Researcher: The target is a SLOG family protein from Antarcticirhabdus aurantiaca: MVIFKRVLVCGSDRLGDWQGIFDALDALAAQFYEEATQLGAATHIIIIHEGRGRGVGGYADGWAVANRASVDEYPSEWMPAGTARNKRIFELAQPDVVLAFSCDSRCLHMVSLARKAGIAVHVLAASGRKRPQRRGRQQHRS

The starting binder is an antibody Fv, numbered sequentially along each chain: VH: DVQLQESGPGLVKPSQSLSLTCSVTGYSISRLGEWNWIRQFPGNKLEWMGYIFWDGETGYNPSLKNRVSITRDTSKNQFFLKLNSVTAEDTARYYCTRIRVRSSYWGQGTLVTVSA VL: DIVMTQSQKFMSTSVGDRVSITCKASQNVRRLLAWYQQKPGQSPKLLIYSGTNRQTGVPDRFTGSGSGTDFTLTINNMKSEDLADYFCQQLYSFPVTFGAGTKLELK

The predicted pose of the binder on its target:
């Protein structure tokens, strides 16, 4: 038995923090594998992204290659534009979880759709920013 | 399981309007979803006509934009097709559908003949 | 509009043969392509999604290949129940468009 997990990755087209994206995807994948093991199942991960530019989509795609995940790509030139585009992507792909990195307005709309649908959302800031996420990562040295 | 069933008149006269109903069971059309009308002409050509989203937003095939409207009644869990000013070229089997990358739900289809 | 071209309207085949049906998109549709099987009096049934993946319950003799603009549906060890119309469909952009279909016939 194989359990499919669909991860929508969205965020800025301008990216410097591939490691933060990979860390988040690795953590989700580990969680999915553990859950499937408890059910006696295997996991297949599908990465959903909006295009392979230099942004979040490109790194999510690279993670998928490295981890034998499938990719469902919805490029930025895809019509319709605006809110109908996000609704269409959501309907077609039906993500199980959304990872959002350094969101612009389109990404924030996607997050809103996911929350209204009861889908898990993780909103992550770019590495090196001083957000209200307590500085716990600096304490891993102990 | 999502099930779709088309209903409506099978014969329509030229210049009149074609009106069809899609009855949905197993899923509320007010929940996240995109609901479509697709028709199949004699000779098997398929044409997507338009959608209605769960929140009522619609979009139409540009070739039909002036003649087609899609509406819904969430209390009956139904959505509707209206096609104005029909001609014999609108004779087709009309399907209501929910199409996703990994799944596709089609009604049985209803034949509509446009004839004097 | 993205035009989906199935250049073979009819294909004559025999039980046990390997059959390949082609579909060409006028623009890059990535992997957002589906194959449908339609038998007389029935609605289209999803056979292959994302260009290459078999839908649940589809026999492994059905194989999808390709990406971008050139796609192929292959039936290995053709059976009489596989005689049907086959359509490709792109989900890349609105309007959603379909190929004109390929009918498999005995002979």

Where do they meet?

Modeller: Every structure and binding effect here is computed, not measured. The heavy chain mainly covers the target helix bearing Lys87, Arg88, Glu91 and Leu92, while the light chain meets the neighbouring target loop around Trp78.

Researcher: Does heavy-chain E34W give better affinity than the starting design has?

Modeller: No, far poorer predicted affinity. In CDR-H1, Glu34 forms a salt bridge with target Arg88 and hydrogen-bonds through its backbone to target Glu91. With tryptophan, no reliable pose emerges. Lost charge, added bulk or both could be responsible.

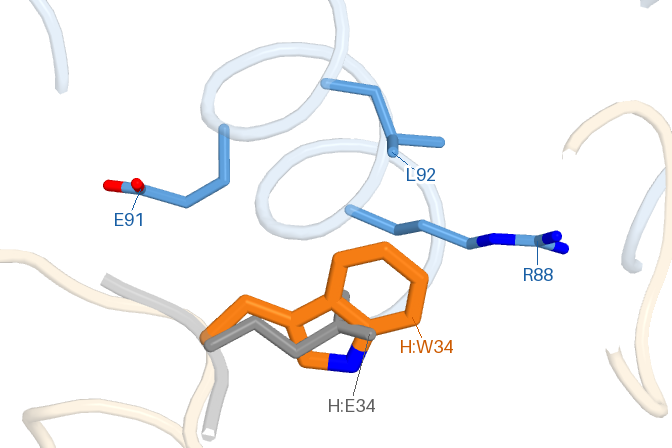
Heavy-chain E34W, with the old side chain gray, the new one orange, and target Arg88, Glu91 and Leu92 blue. The close-ups each come from a single predicted structure, whose polar contacts are dashed; only those that persist from model to model count as bonds in the text.

Researcher: Is heavy-chain F53M an upgrade for binding?

Modeller: No, it's a predicted downgrade. Phe53 in CDR-H2 rests against target Ala84, Lys87 and Arg88. Methionine still reaches the basic residues but misses Ala84, suggesting that a flat ring covers this helix face better than a flexible chain.

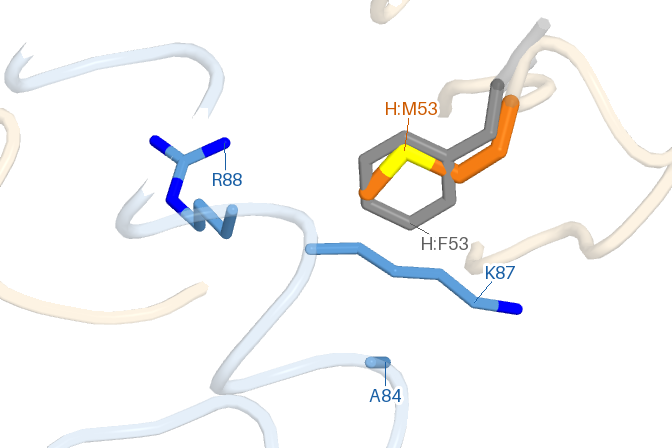
Heavy-chain F53M beside target Ala84, Lys87 and Arg88.

Researcher: Would you expect heavy-chain E57L to help engage the target?

Modeller: No, it's expected to hinder engagement severely. Glu57 in CDR-H2 pairs with target Lys87, as does heavy-chain Asp55. Leucine cannot make that salt bridge, and the variant cannot be placed with confidence, so Asp55 alone seems insufficient.

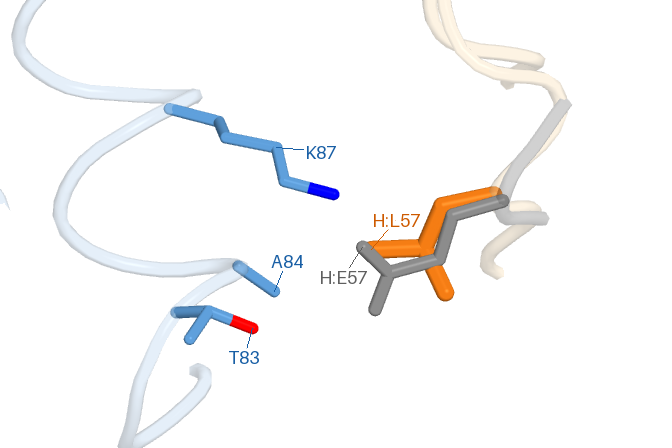
Heavy-chain E57L laid onto the earlier design's pose, with target Thr83, Ala84 and Lys87.

Researcher: How would you tag heavy-chain E34Y: better, worse or tie?

Modeller: Worse, by a large predicted margin. Tyrosine can hydrogen-bond, but lacks the charge glutamate offers target Arg88, and the pose is again uncertain. Both aromatic substitutions remove charge and add size, so those effects remain entangled.

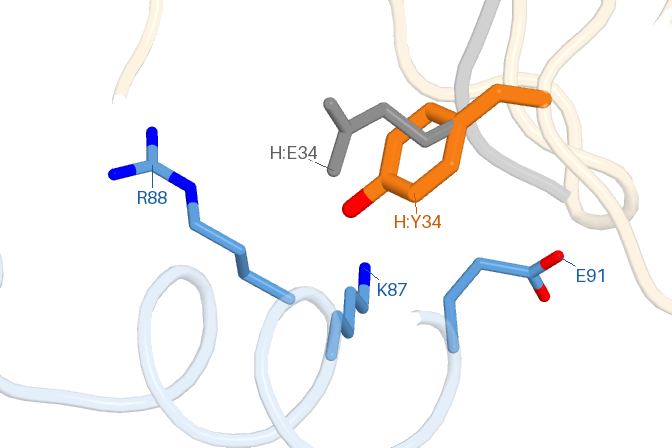
Heavy-chain E34Y near target Lys87, Arg88 and Glu91.

Researcher: Rank light-chain L91Y against the running best: which binds more strongly?

Modeller: The variant is predicted to be stronger, and becomes the running best. Leu91 in CDR-L3 only grazes target Trp78, Arg88 and Leu92. Tyrosine packs against Leu92, and its backbone hydrogen-bonds to Trp78. Heavy-chain Val101 also gains contact with target Arg6 and Ala93, and heavy-chain Arg102 a backbone hydrogen bond to target Gln94, so the benefit may partly reflect a wider adjustment.

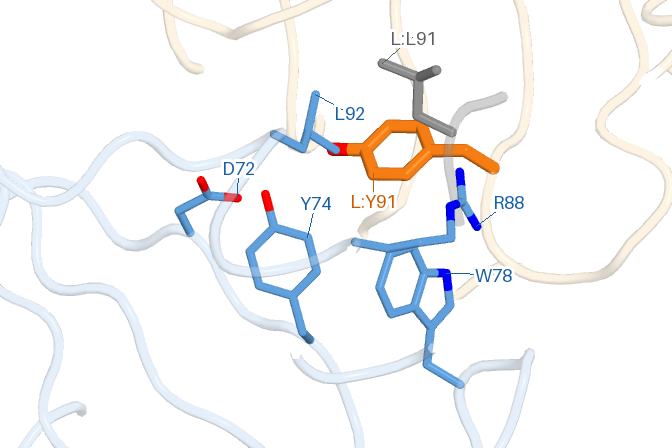
Light-chain L91Y among target Asp72, Tyr74, Trp78, Arg88 and Leu92.

Researcher: Does adding light-chain R30Y improve affinity?

Modeller: No, modelled affinity is much poorer. Arg30 in CDR-L1 forms a salt bridge with target Glu77, whereas tyrosine lies against target Pro75. Heavy-chain Arg100 also loses its hydrogen bond to the backbone of target Glu91. Ring packing seems a poor exchange for charge pairing here.

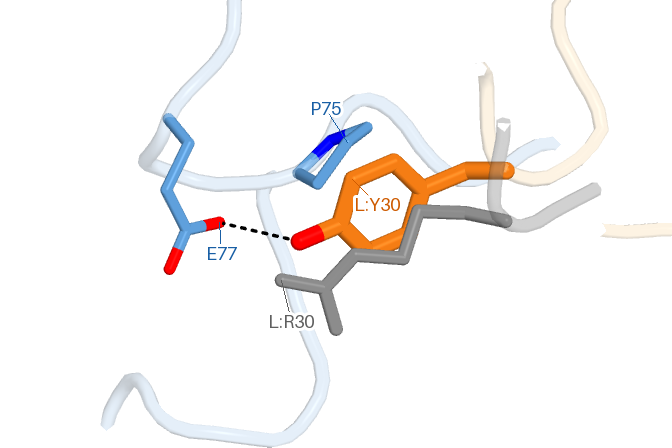
Light-chain R30Y beside target Pro75 and Glu77.

Researcher: Is light-chain F94R an upgrade over the running best?

Modeller: No, it's a steep downgrade in predicted binding. Phe94 in CDR-L3 nestles against target Met79, Pro80 and Arg88. Arginine yields no dependable pose, plausibly because it brings positive charge to a partly nonpolar patch that already holds an arginine.

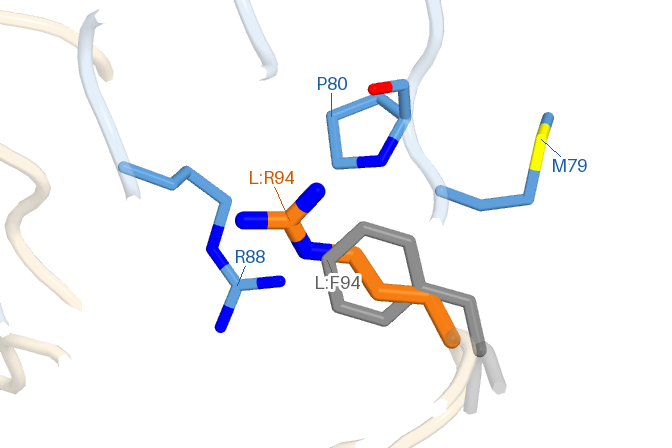
Light-chain F94R laid onto the earlier design's pose, with target Met79, Pro80 and Arg88.

Researcher: Should heavy-chain I99M help engagement?

Modeller: No, it's predicted to hinder it. Either side chain at this CDR-H3 position merely brushes target Leu92. Elsewhere, heavy-chain Leu32 gains target Lys116 and heavy-chain Val101 gains target Gln94, while light-chain Tyr49 loses target Asp72. These mixed contact changes don't explain the result.

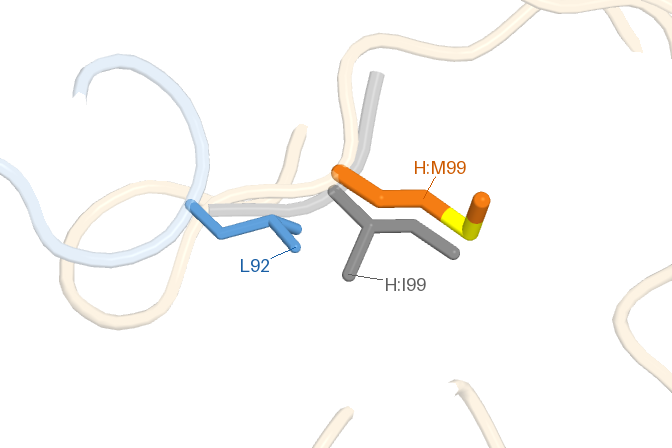
Heavy-chain I99M near target Leu92.

Researcher: Better, worse or tie for light-chain Y92G?

Modeller: Better in the predictions, so it joins L91Y in the running best. Tyr92 in CDR-L3 touches target Pro75 and Glu77, hydrogen-bonding to the latter; glycine hardly reaches target Trp78 and Met79. Light-chain Arg30 loses its bridge to Glu77, but light-chain Arg31 no longer sits near the like charge of target Arg52. Heavy-chain Leu32 gains packing with target Leu113 and Lys116, and heavy-chain Tyr51 with target Arg88. Removing the ring may let the whole antibody settle more comfortably.

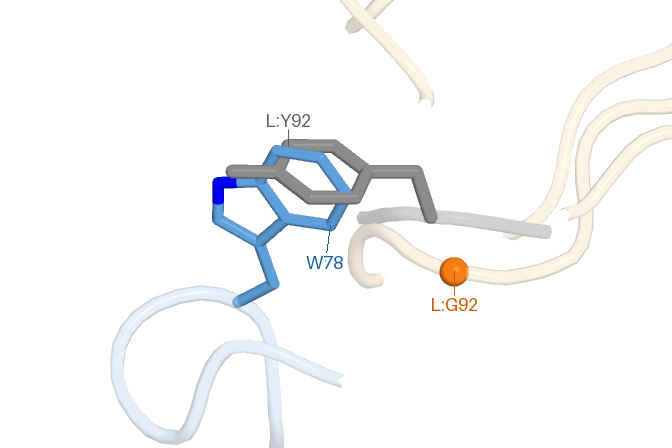
Light-chain Y92G near target Trp78, with the old binder laid onto the new pose.

Researcher: Which binds more strongly, heavy-chain W54Y or the running best?

Modeller: The running best, by far, as modelled. Trp54 in CDR-H2 spans target Lys87 and Leu113. Tyrosine leaves the pose unresolved, perhaps because its smaller, more polar ring cannot cover both the lysine's hydrocarbon stem and the leucine.

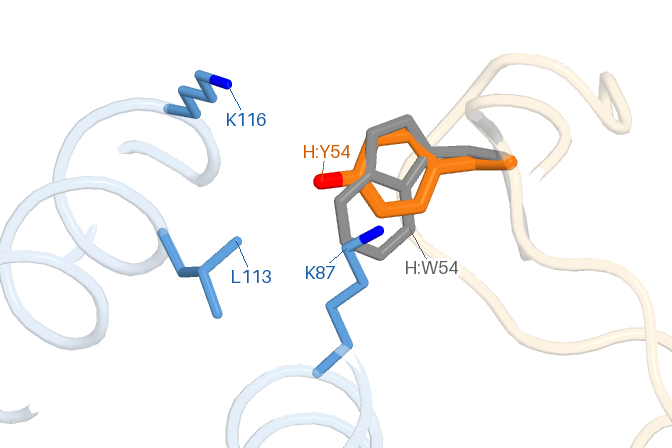
Heavy-chain W54Y beside target Lys87, Leu113 and Lys116.

Researcher: Does heavy-chain V101F give better affinity?

Modeller: No, far poorer computed affinity. Val101 in CDR-H3 hydrogen-bonds backbone to backbone with target Leu92, bonds to target Gln94, and fits against both and Ala93. Phenylalanine gives no trustworthy pose. Backbone pairing needs a close approach, which a bulky ring probably obstructs.

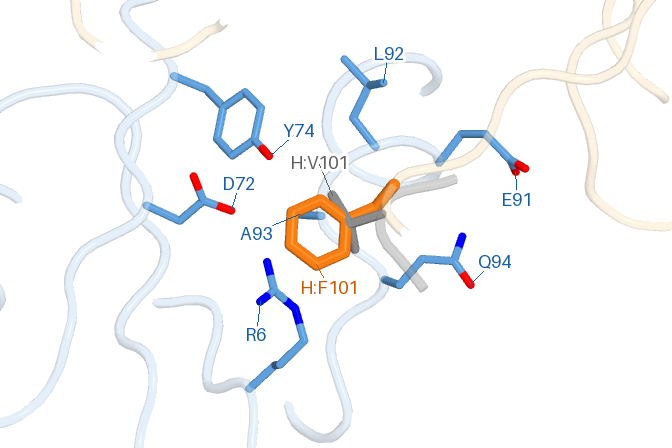
Heavy-chain V101F among target residues including Leu92, Ala93 and Gln94.

Researcher: Is heavy-chain R102Y an upgrade?

Modeller: No, it's a large predicted downgrade. Arg102 in CDR-H3 lies near the like-charged target Arg6, but forms a salt bridge with target Asp96 and hydrogen-bonds with target Gln94. Tyrosine only packs against Arg6 and Gln94, while heavy-chain Arg100 shifts its hydrogen bond from target Glu91 to Gln94. The lost polar interactions apparently outweigh any relief from repulsion.

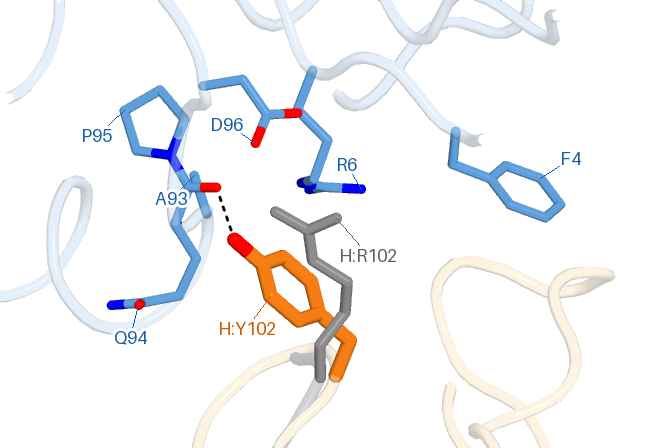
Heavy-chain R102Y among target residues including Arg6, Gln94 and Asp96.

Researcher: Would you expect heavy-chain R98T to help?

Modeller: No, the prediction is weaker engagement. Arg98 in CDR-H3 forms a salt bridge with target Glu91; short, neutral threonine makes no consistent contact. Heavy-chain Glu34 and Arg100 also lose hydrogen bonds to Glu91, although heavy-chain Gly33 gains one. The arginine may organize the network around that glutamate.

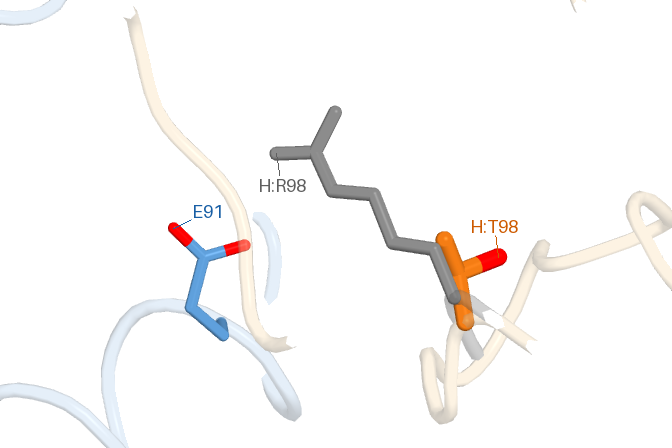
Heavy-chain R98T beside target Glu91.

Researcher: How would you tag light-chain Y91L, which restores leucine?

Modeller: Better, as computed, and it becomes the running best, keeping Y92G. Beside glycine, light-chain Tyr91 leans on target Tyr74 instead of its earlier partners. Leucine hydrogen-bonds through its backbone to target Arg88. Heavy-chain Leu32 moves from target Leu113 and Lys116 to Phe90, heavy-chain Arg100 gains target Leu92, and light-chain Arg30 gains target Pro75. The preference at light-chain position 91 evidently depends on its neighbour: tyrosine beside Tyr92, leucine beside Gly92.

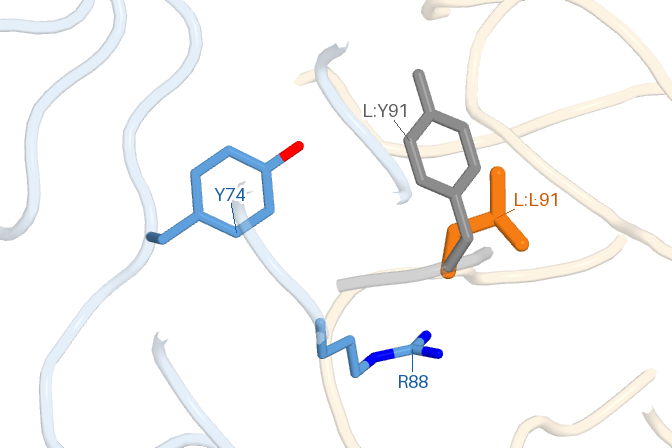
Light-chain Y91L with target Tyr74 and Arg88.

Researcher: How does light-chain F94Y rank against the running best?

Modeller: The running best is predicted to bind more strongly. Light-chain Phe94 pairs its backbone with target Met79 and contacts target Met79, Pro80 and Arg88. Tyrosine adds a hydrogen bond to Arg88, but loses Met79 and pairs with target Trp78 instead. Light-chain Ser93 also loses its bond to Met79. Accommodating the hydroxyl may pull CDR-L3 out of register.

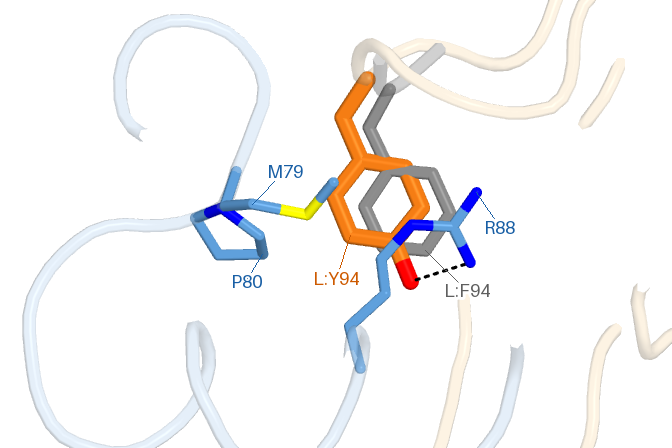
Light-chain F94Y beside target Met79, Pro80 and Arg88.

Researcher: Which design is best overall?

Modeller: The one carrying only light-chain Y92G, since position 91 is back to leucine. It has a confidently modelled interface and far better predicted binding than the start: VH: DVQLQESGPGLVKPSQSLSLTCSVTGYSISRLGEWNWIRQFPGNKLEWMGYIFWDGETGYNPSLKNRVSITRDTSKNQFFLKLNSVTAEDTARYYCTRIRVRSSYWGQGTLVTVSA VL: DIVMTQSQKFMSTSVGDRVSITCKASQNVRRLLAWYQQKPGQSPKLLIYSGTNRQTGVPDRFTGSGSGTDFTLTINNMKSEDLADYFCQQLGSFPVTFGAGTKLELK

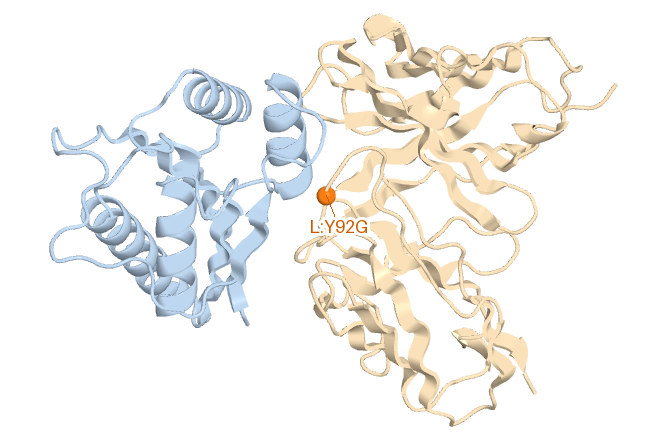
The final complex, with the target pale blue, the binder pale orange and the light-chain Y92G site as orange spheres.

Researcher: What does this target want from a binder?

Modeller: The predictions favor complementary charges along the target helix: heavy-chain Glu34 for Arg88, heavy-chain Glu57 alongside Asp55 for Lys87, and heavy-chain Arg98 for Glu91. They also prefer arginine to tyrosine at light-chain 30 and heavy-chain 102, although those residues' partners shift between designs.

For packing, they favor phenylalanine and tryptophan at heavy-chain 53 and 54, isoleucine over methionine at heavy-chain 99, and compact valine at heavy-chain 101, where the backbones meet. Against the target loop, they favor light-chain Phe94 and tiny Gly92, paired with Leu91.

They argue against neutralizing the salt bridges, crowding heavy-chain 101, shrinking the heavy-chain 54 ring, or adding charge or a hydroxyl at light-chain 94. They also suggest revisiting an accepted substitution once its neighbour changes.